# Designing a minibinder against recombinase NinB

Target, recombinase NinB: MPSRVIRAPDDLAALGRLLFALERPFTVEWRKGADRSHAQNRLMWEWAGQFASQMGDRNAGEVQAEWKLTIGVPILRAENDAFRLFYDKALKPLAYPEKLAAMEYVPVTSQMTVPQMRAFMDAIQRQGAEQGVSLTDPEAAR

Starting binder: ERERLRRTLSRLAREFRRETDRFFARVESKRGDDVDEAEIDREAARLRRMFSRMLEVARRIAAAQ

Predicted complex (target, then binder):
Amino acid sequence: MPSRVIRAPDDLAALGRLLFALERPFTVEWRKGADRSHAQNRLMWEWAGQFASQMGDRNAGEVQAEWKLTIGVPILRAENDAFRLFYDKALKPLAYPEKLAAMEYVPVTSQMTVPQMRAFMDAIQRQGAEQGVSLTDPEAAR
Amino acid sequence: ERERLRRTLSRLAREFRRETDRFFARVESKRGDDVDEAEIDREAARLRRMFSRMLEVARRIAAAQ
């Protein structure tokens, strides 16, 4: 079953055109928010930008790379044997700056289950609180 | 030349992702039964060499700016 995320009026218009062309009868389901796995990844990028803006010492990509390496990798290494073997044998021997650079190319968040991603995002939020960085979800109704 | 280097980096990055996926699949298929650490080490070394090439290309792009 295909799904679509509606972020702007043009997305809604495109959905309308699709639905109009479908052979009837059909059923449509909707829920508030983006697909959970994609939404969490997008929120992580949003938080990296907020963190970088408030701290001023790194750009968003550098912030995200540090989170992946220092928070994401430990989560995966603990729970994913294939990732642990990959990291320990291919990346762990690298110097720290090279490990950071690798985070742009290594599948970290894409390898996470939903609970692992939640743990990752929770740890990021705790780090923000500890450093006085305010992290918000611009798409939340709160 | 900068544009050519960027296309090379993109190709290498796609290849790297494909090869890491293959590594994951192979380890998962051998889970519990096969303990060929030498083969795993060789594959990990290959992945590390691919990544080193990517870093070299990235450095050349930065130097060209």

Every statement about binding here is a prediction, with structures and outcomes alike computed rather than measured.

## 1. Positions 9, 17 and 51

Against NinB, Leu9Asn + Arg17Gln + Phe51Asn makes for a worse predicted binder than the starting design, which remains the reference, the best design so far. On binder helix 2, Phe51 lies against target Leu94, Ala101, Ala102 and Tyr105. Asparagine hydrogen-bonds to the target's Glu98 backbone but loses Ala101 and Tyr105. On helix 1, Asn9 gains a hydrogen bond to target Tyr105, while position 17 stays marginal. The new polar contacts may not repay the lost packing.

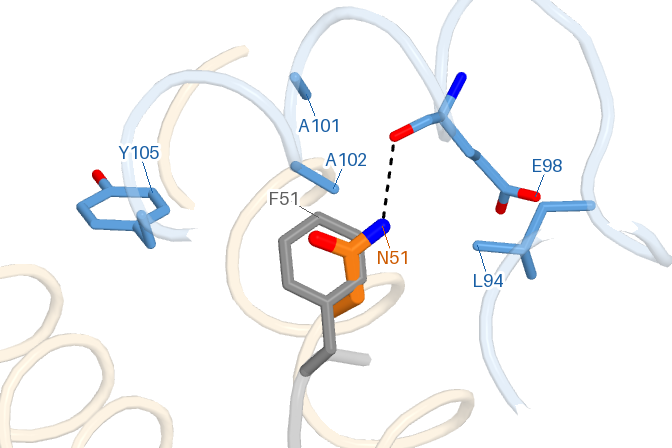
Phe51Asn, with the old side chain gray, the new one orange, and target Leu94, Glu98, Ala101, Ala102 and Tyr105 blue. Throughout, dashed lines are the polar contacts of just the one model drawn; the text counts only contacts that most of the models share.

## 2. Positions 21, 23 and 44

Upon Asp21Ala + Phe23Ser + Ala44Asn, the complex is predicted to form far less readily. In the reference, binder Phe23 covers target Leu85 and Phe86, binder Ala44 meets target Lys89 and Ala90, and binder Asp21 is peripheral. The mutant cannot be placed reliably, so lost hydrophobic cover and crowding at 44 are only possibilities.

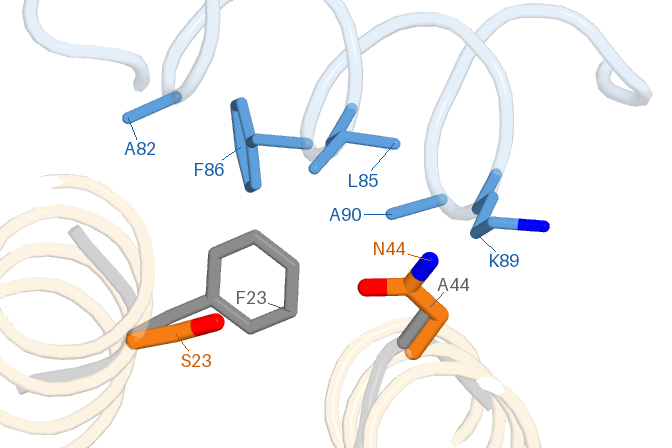
Ala44Asn and Phe23Ser laid onto the reference pose, near target Leu85, Phe86, Lys89 and Ala90.

## 3. Positions 24, 41 and 44

Phe24Asn + Asp41Val + Ala44Ser greatly weakens predicted affinity for NinB. The binder gives up a ring that touches target Ala82, Phe83, Phe86, Pro107 and Gln111, along with the carboxylate that pairs with target Lys89. Either loss could matter, but no dependable structure emerges.

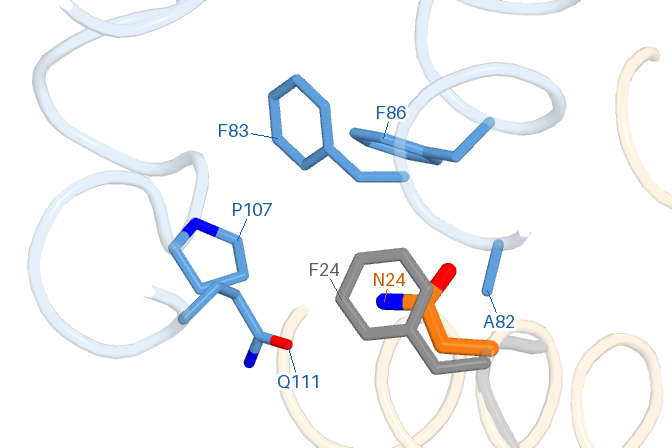
Phe24Asn laid onto the reference pose, near target Ala82, Phe83, Phe86, Pro107 and Gln111.

## 4. Positions 9, 23 and 54

Carrying Leu9Phe + Phe23Met + Met54Leu, the binder is expected to bind worse than the reference. Its Met23 keeps target Phe86 and reaches Ala90 but leaves Leu85, while positions 9 and 54 meet target Tyr105 much as before. Binder Phe24 and Leu47 also lose target Pro107 and Phe86, respectively, suggesting that shape matters even among hydrophobic residues.

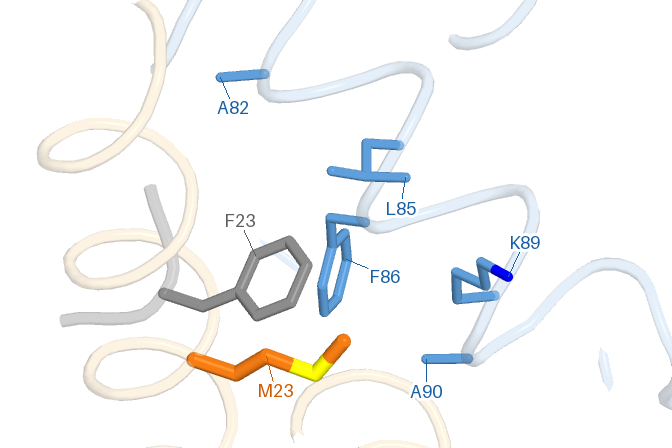
Phe23Met beside target Leu85, Phe86 and Ala90.

## 5. Positions 17, 24 and 40

Arg17Gln + Phe24Asp + Ile40Thr makes for a far worse predicted binder, with no trustworthy placement. Binder Asp24 would bring a charge to the largely nonpolar patch around target Phe83 and Phe86, where shedding water is probably costly. Threonine also offers less hydrocarbon than the isoleucine that rests on target Lys89.

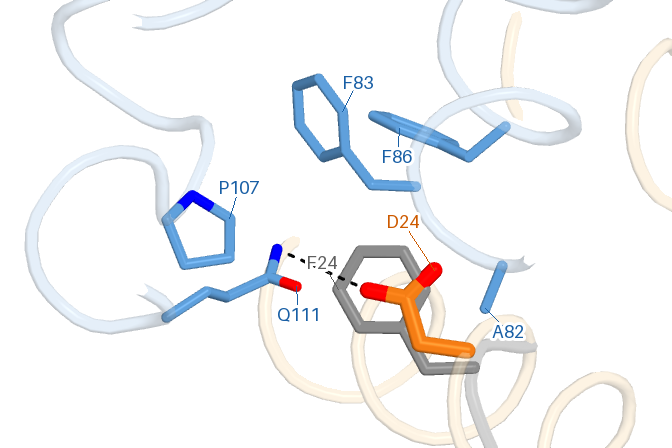
Phe24Asp beside target Phe83, Phe86 and Pro107.

## 6. Position 44

Upon Ala44Gly, the modelled complex forms more readily, and this mutant becomes the reference. Without its methyl group, binder position 44 only grazes target Lys89 and Ala90, while binder Arg48 gains contact with target Pro93. Glycine usually destabilizes a helix, but here the extra room may let helix 2 settle better against the target.

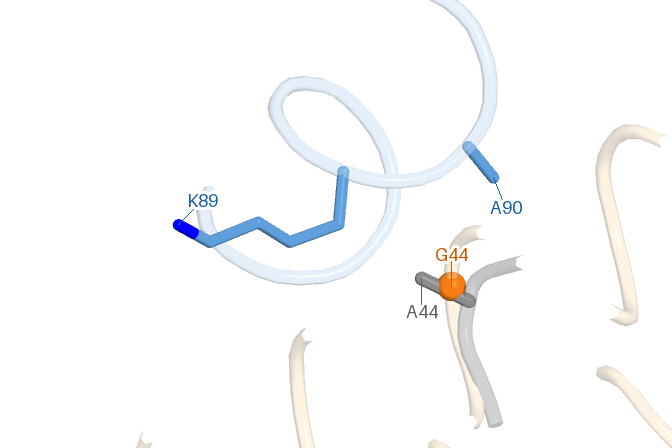
Ala44Gly beside target Lys89 and Ala90.

## 7. Positions 20 and 51

Thr20Met + Phe51Lys sharply weakens predicted affinity and leaves the binding mode unresolved. In the reference, binder Thr20 touches target Phe86 and Pro107, and binder Phe51 occupies the patch between target Leu94 and Tyr105. A charged amine probably suits that patch poorly, though methionine's share of the effect is unknown.

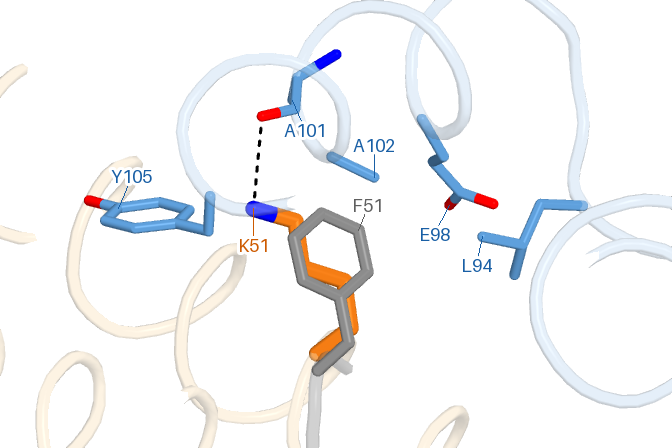
Phe51Lys beside target Leu94, Ala101, Ala102 and Tyr105.

## 8. Positions 16 and 51

Carrying Phe16Tyr + Phe51Trp, the binder is predicted to bind far worse than the reference. Both original rings contact target Tyr105, and binder Phe16 also meets target Phe86. Although the replacements are aromatic, no reliable complex results. Perhaps the site cannot accommodate the added hydroxyl or the larger indole.

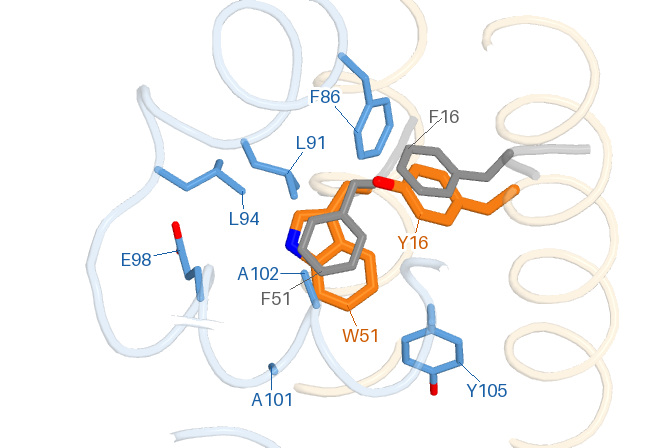
Phe51Trp and Phe16Tyr beside target Phe86, Leu94 and Tyr105.

## 9. Position 22

Against NinB, Arg22Ala makes for a binder of essentially unchanged predicted strength, and the reference stays. Neither side chain at this helix 1 position keeps a consistent contact with the target, which probably explains the indifference.

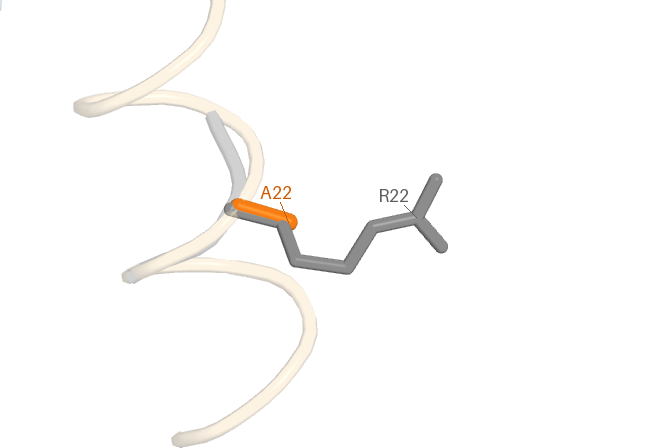
Arg22Ala, with no target residue near enough to draw.

## 10. Positions 44, 48 and 54

Upon Gly44Gln + Arg48Lys + Met54Val, the complex is expected to form far less readily, and its geometry is uncertain. Binder Arg48 normally hydrogen-bonds to the target's Lys89 backbone and lies across Ala90, Pro93 and Leu94. Lysine may fail to mimic its broad guanidinium group. Glutamine also adds bulk where removing it helps, and valine may fall short of target Tyr105, which methionine reaches.

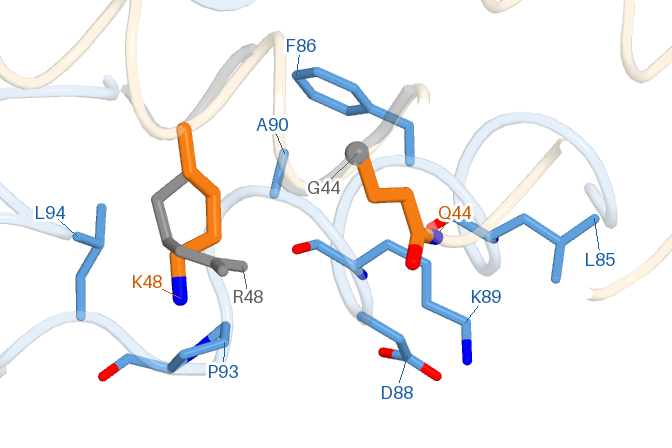
Arg48Lys and Gly44Gln laid onto the reference pose, near target Lys89, Ala90, Pro93 and Leu94.

## 11. Position 13

Ala13Gly weakens predicted affinity for NinB. The alanine methyl on helix 1 rests against target Tyr105, which glycine scarcely reaches. Unlike at position 44, no new contact appears to offset the lost packing and the likely cost in helix stability.

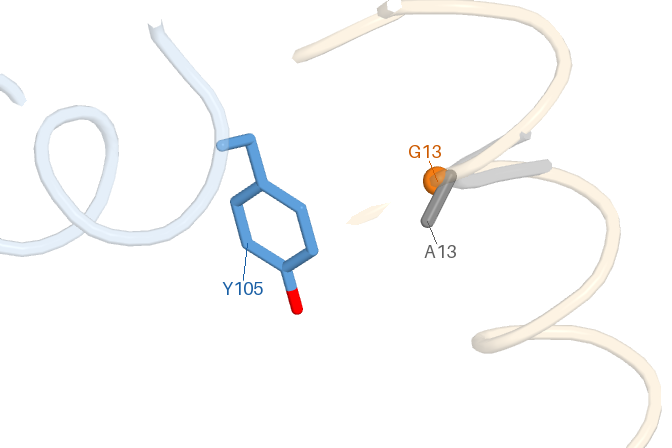
Ala13Gly beside target Tyr105.

## 12. Positions 24, 37 and 40

Carrying Phe24Ile + Glu37Asp + Ile40Leu, the binder is predicted to bind better than the reference and takes its place. Its Ile24 retains only target Phe86 from the ring's broad footprint. However, binder Asp37 forms a salt bridge with target Lys89, which glutamate merely brushes, and binder Leu40 sits more firmly on target Leu85 and Lys89. Binder Phe23, Leu47 and Phe51 also gain contacts. These gains plausibly outweigh the loss, but no replacement can be credited alone.

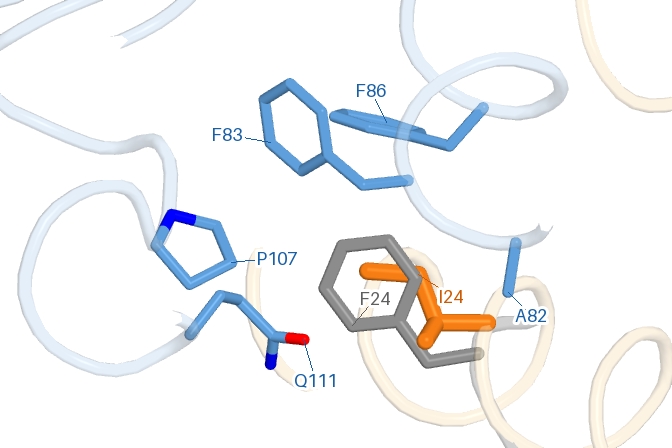
Phe24Ile beside target Ala82, Phe83, Phe86, Pro107 and Gln111.

## 13. Positions 41, 48 and 51

Asp41Gln + Arg48Thr + Phe51Arg makes for a far worse predicted binder that finds no convincing position. Helix 2 loses a charge paired with target Lys89, the arginine that hydrogen-bonds to the target backbone at Lys89 and Ala90, and the ring against target Leu94 and Tyr105. Any of these losses could contribute.

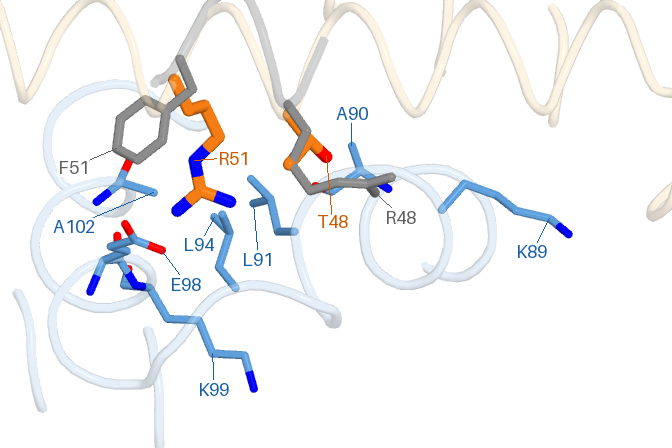
Phe51Arg and Arg48Thr laid onto the reference pose, near target Lys89, Ala90, Leu94 and Glu98.

## 14. Positions 17, 40 and 55

Upon Arg17Trp + Leu40Glu + Leu55Asn, the modelled complex forms far less readily. Binder Trp17 extends from target Pro107 onto Tyr105 and Val106, binder Glu40 still touches target Leu85 and Lys89, and binder Asn55 lets go of target Glu98. The contacts alone do not explain so large a drop, although a carboxylate against leucine may be costly.

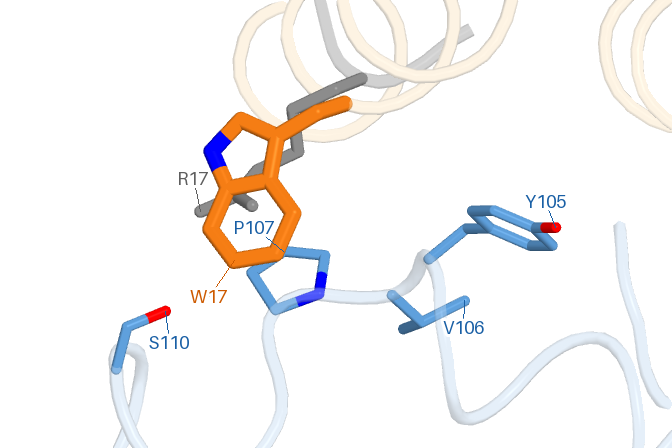
Arg17Trp beside target Tyr105, Val106, Pro107 and Ser110.

## 15. Positions 13 and 20

Ala13Gly + Thr20Ile improves predicted affinity, and both replacements enter the reference. Binder Ile20 keeps target Phe86 and Pro107 and adds Val106, while binder Gly13 again nearly loses target Tyr105. Glycine alone is unfavorable in mutant 11, so the gain plausibly reflects isoleucine's fit to this nonpolar surface. That comparison is indirect, because the reference has since changed.

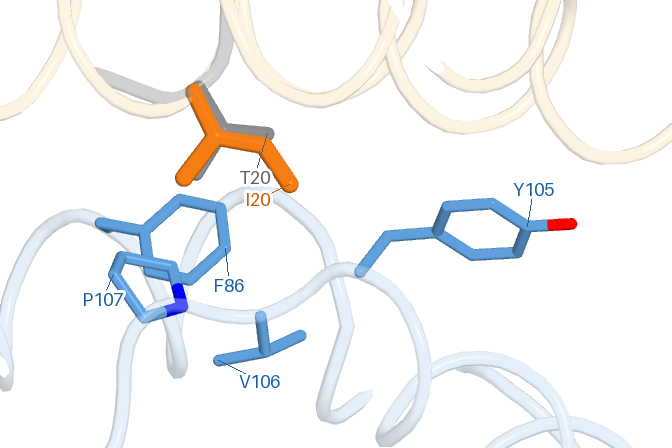
Thr20Ile, with the old binder laid onto the new pose, near target Phe86, Val106 and Pro107.

## 16. Positions 21, 23 and 47

Carrying Asp21Tyr + Phe23Tyr + Leu47Lys, the binder is expected to bind far worse than the reference. It adopts a different pose, in which positions 23 and 47 abandon target Phe86. Its Tyr23 meets target Ala101 and hydrogen-bonds to Glu104, its Lys47 meets target Tyr105, and its Tyr21 meets target Leu94 and Glu98. Added polarity may make the original hydrophobic fit untenable.

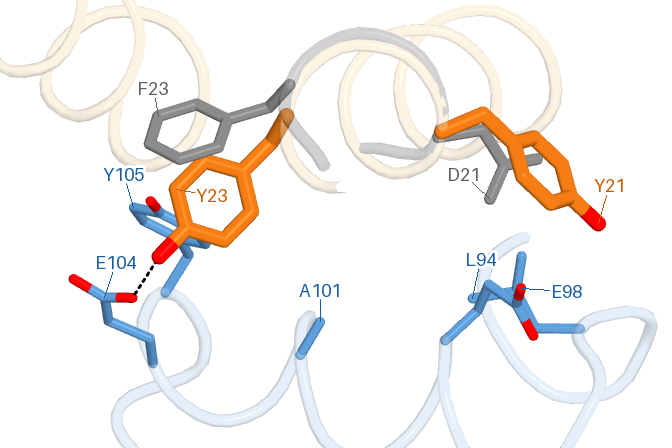
Phe23Tyr and Asp21Tyr, with the old binder laid onto the new pose, near target Leu94, Glu98, Ala101 and Glu104.

## 17. Positions 20 and 48

Against NinB, Ile20Phe + Arg48Leu makes for a far worse predicted binder. Binder Leu48 preserves packing against target Ala90, Pro93 and Leu94 but cannot supply arginine's hydrogen bonds to the backbone. Binder Phe20 trades target Val106 for Phe83 and Gln111, and binder Ile24 loses target Phe86. Both the missing bonds and disturbed packing may contribute.

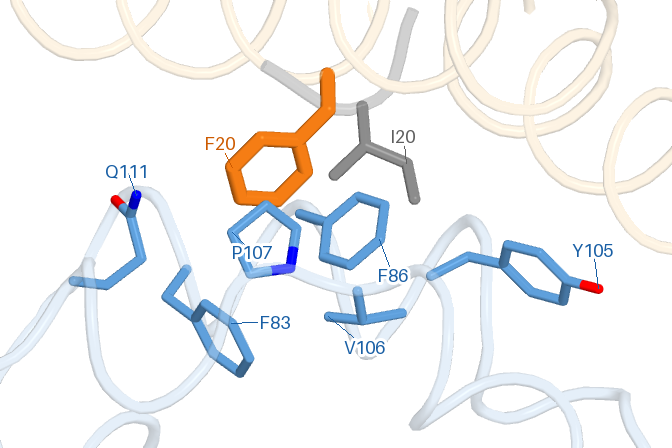
Ile20Phe beside target Phe83, Phe86, Val106, Pro107 and Gln111.

## The resulting design

Mutant 15 is the best overall and is predicted to bind far better than the start, with a confidently modelled interface. It carries Ala13Gly + Thr20Ile + Phe24Ile + Glu37Asp + Ile40Leu + Ala44Gly.

Final binder: ERERLRRTLSRLGREFRREIDRFIARVESKRGDDVDDAELDREGARLRRMFSRMLEVARRIAAAQ

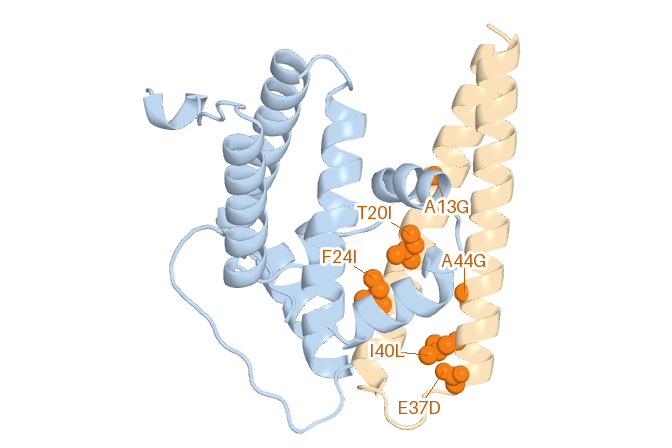
The final complex, with NinB pale blue, the binder pale orange, and side chains that differ from the start as orange spheres.

## What NinB wants from a binder

The predictions favor a closely fitted hydrophobic face. Binder Ile20, Phe23, Ile24 and Leu47 surround target Phe86, while binder Phe16, Phe51 and Met54 gather around target Tyr105. Position 24 need not be aromatic, but every mutant that replaces Phe51 fares worse, always in company with other replacements.

Around target Lys89, the predictions favor binder aspartates at 37 and 41 for salt bridges, leucine at 40 for packing, glycine at 44, and arginine at 48 for hydrogen bonds to the target backbone. Of these, only Gly44 shows its benefit in isolation. Glycine at 13 is carried along despite being unfavorable alone.

The predictions argue against polar or charged side chains at binder positions 23, 24, 40, 47 and 51, added bulk at 44, and loss of Arg48. Because these warnings come from combined replacements, the cost of each remains uncertain.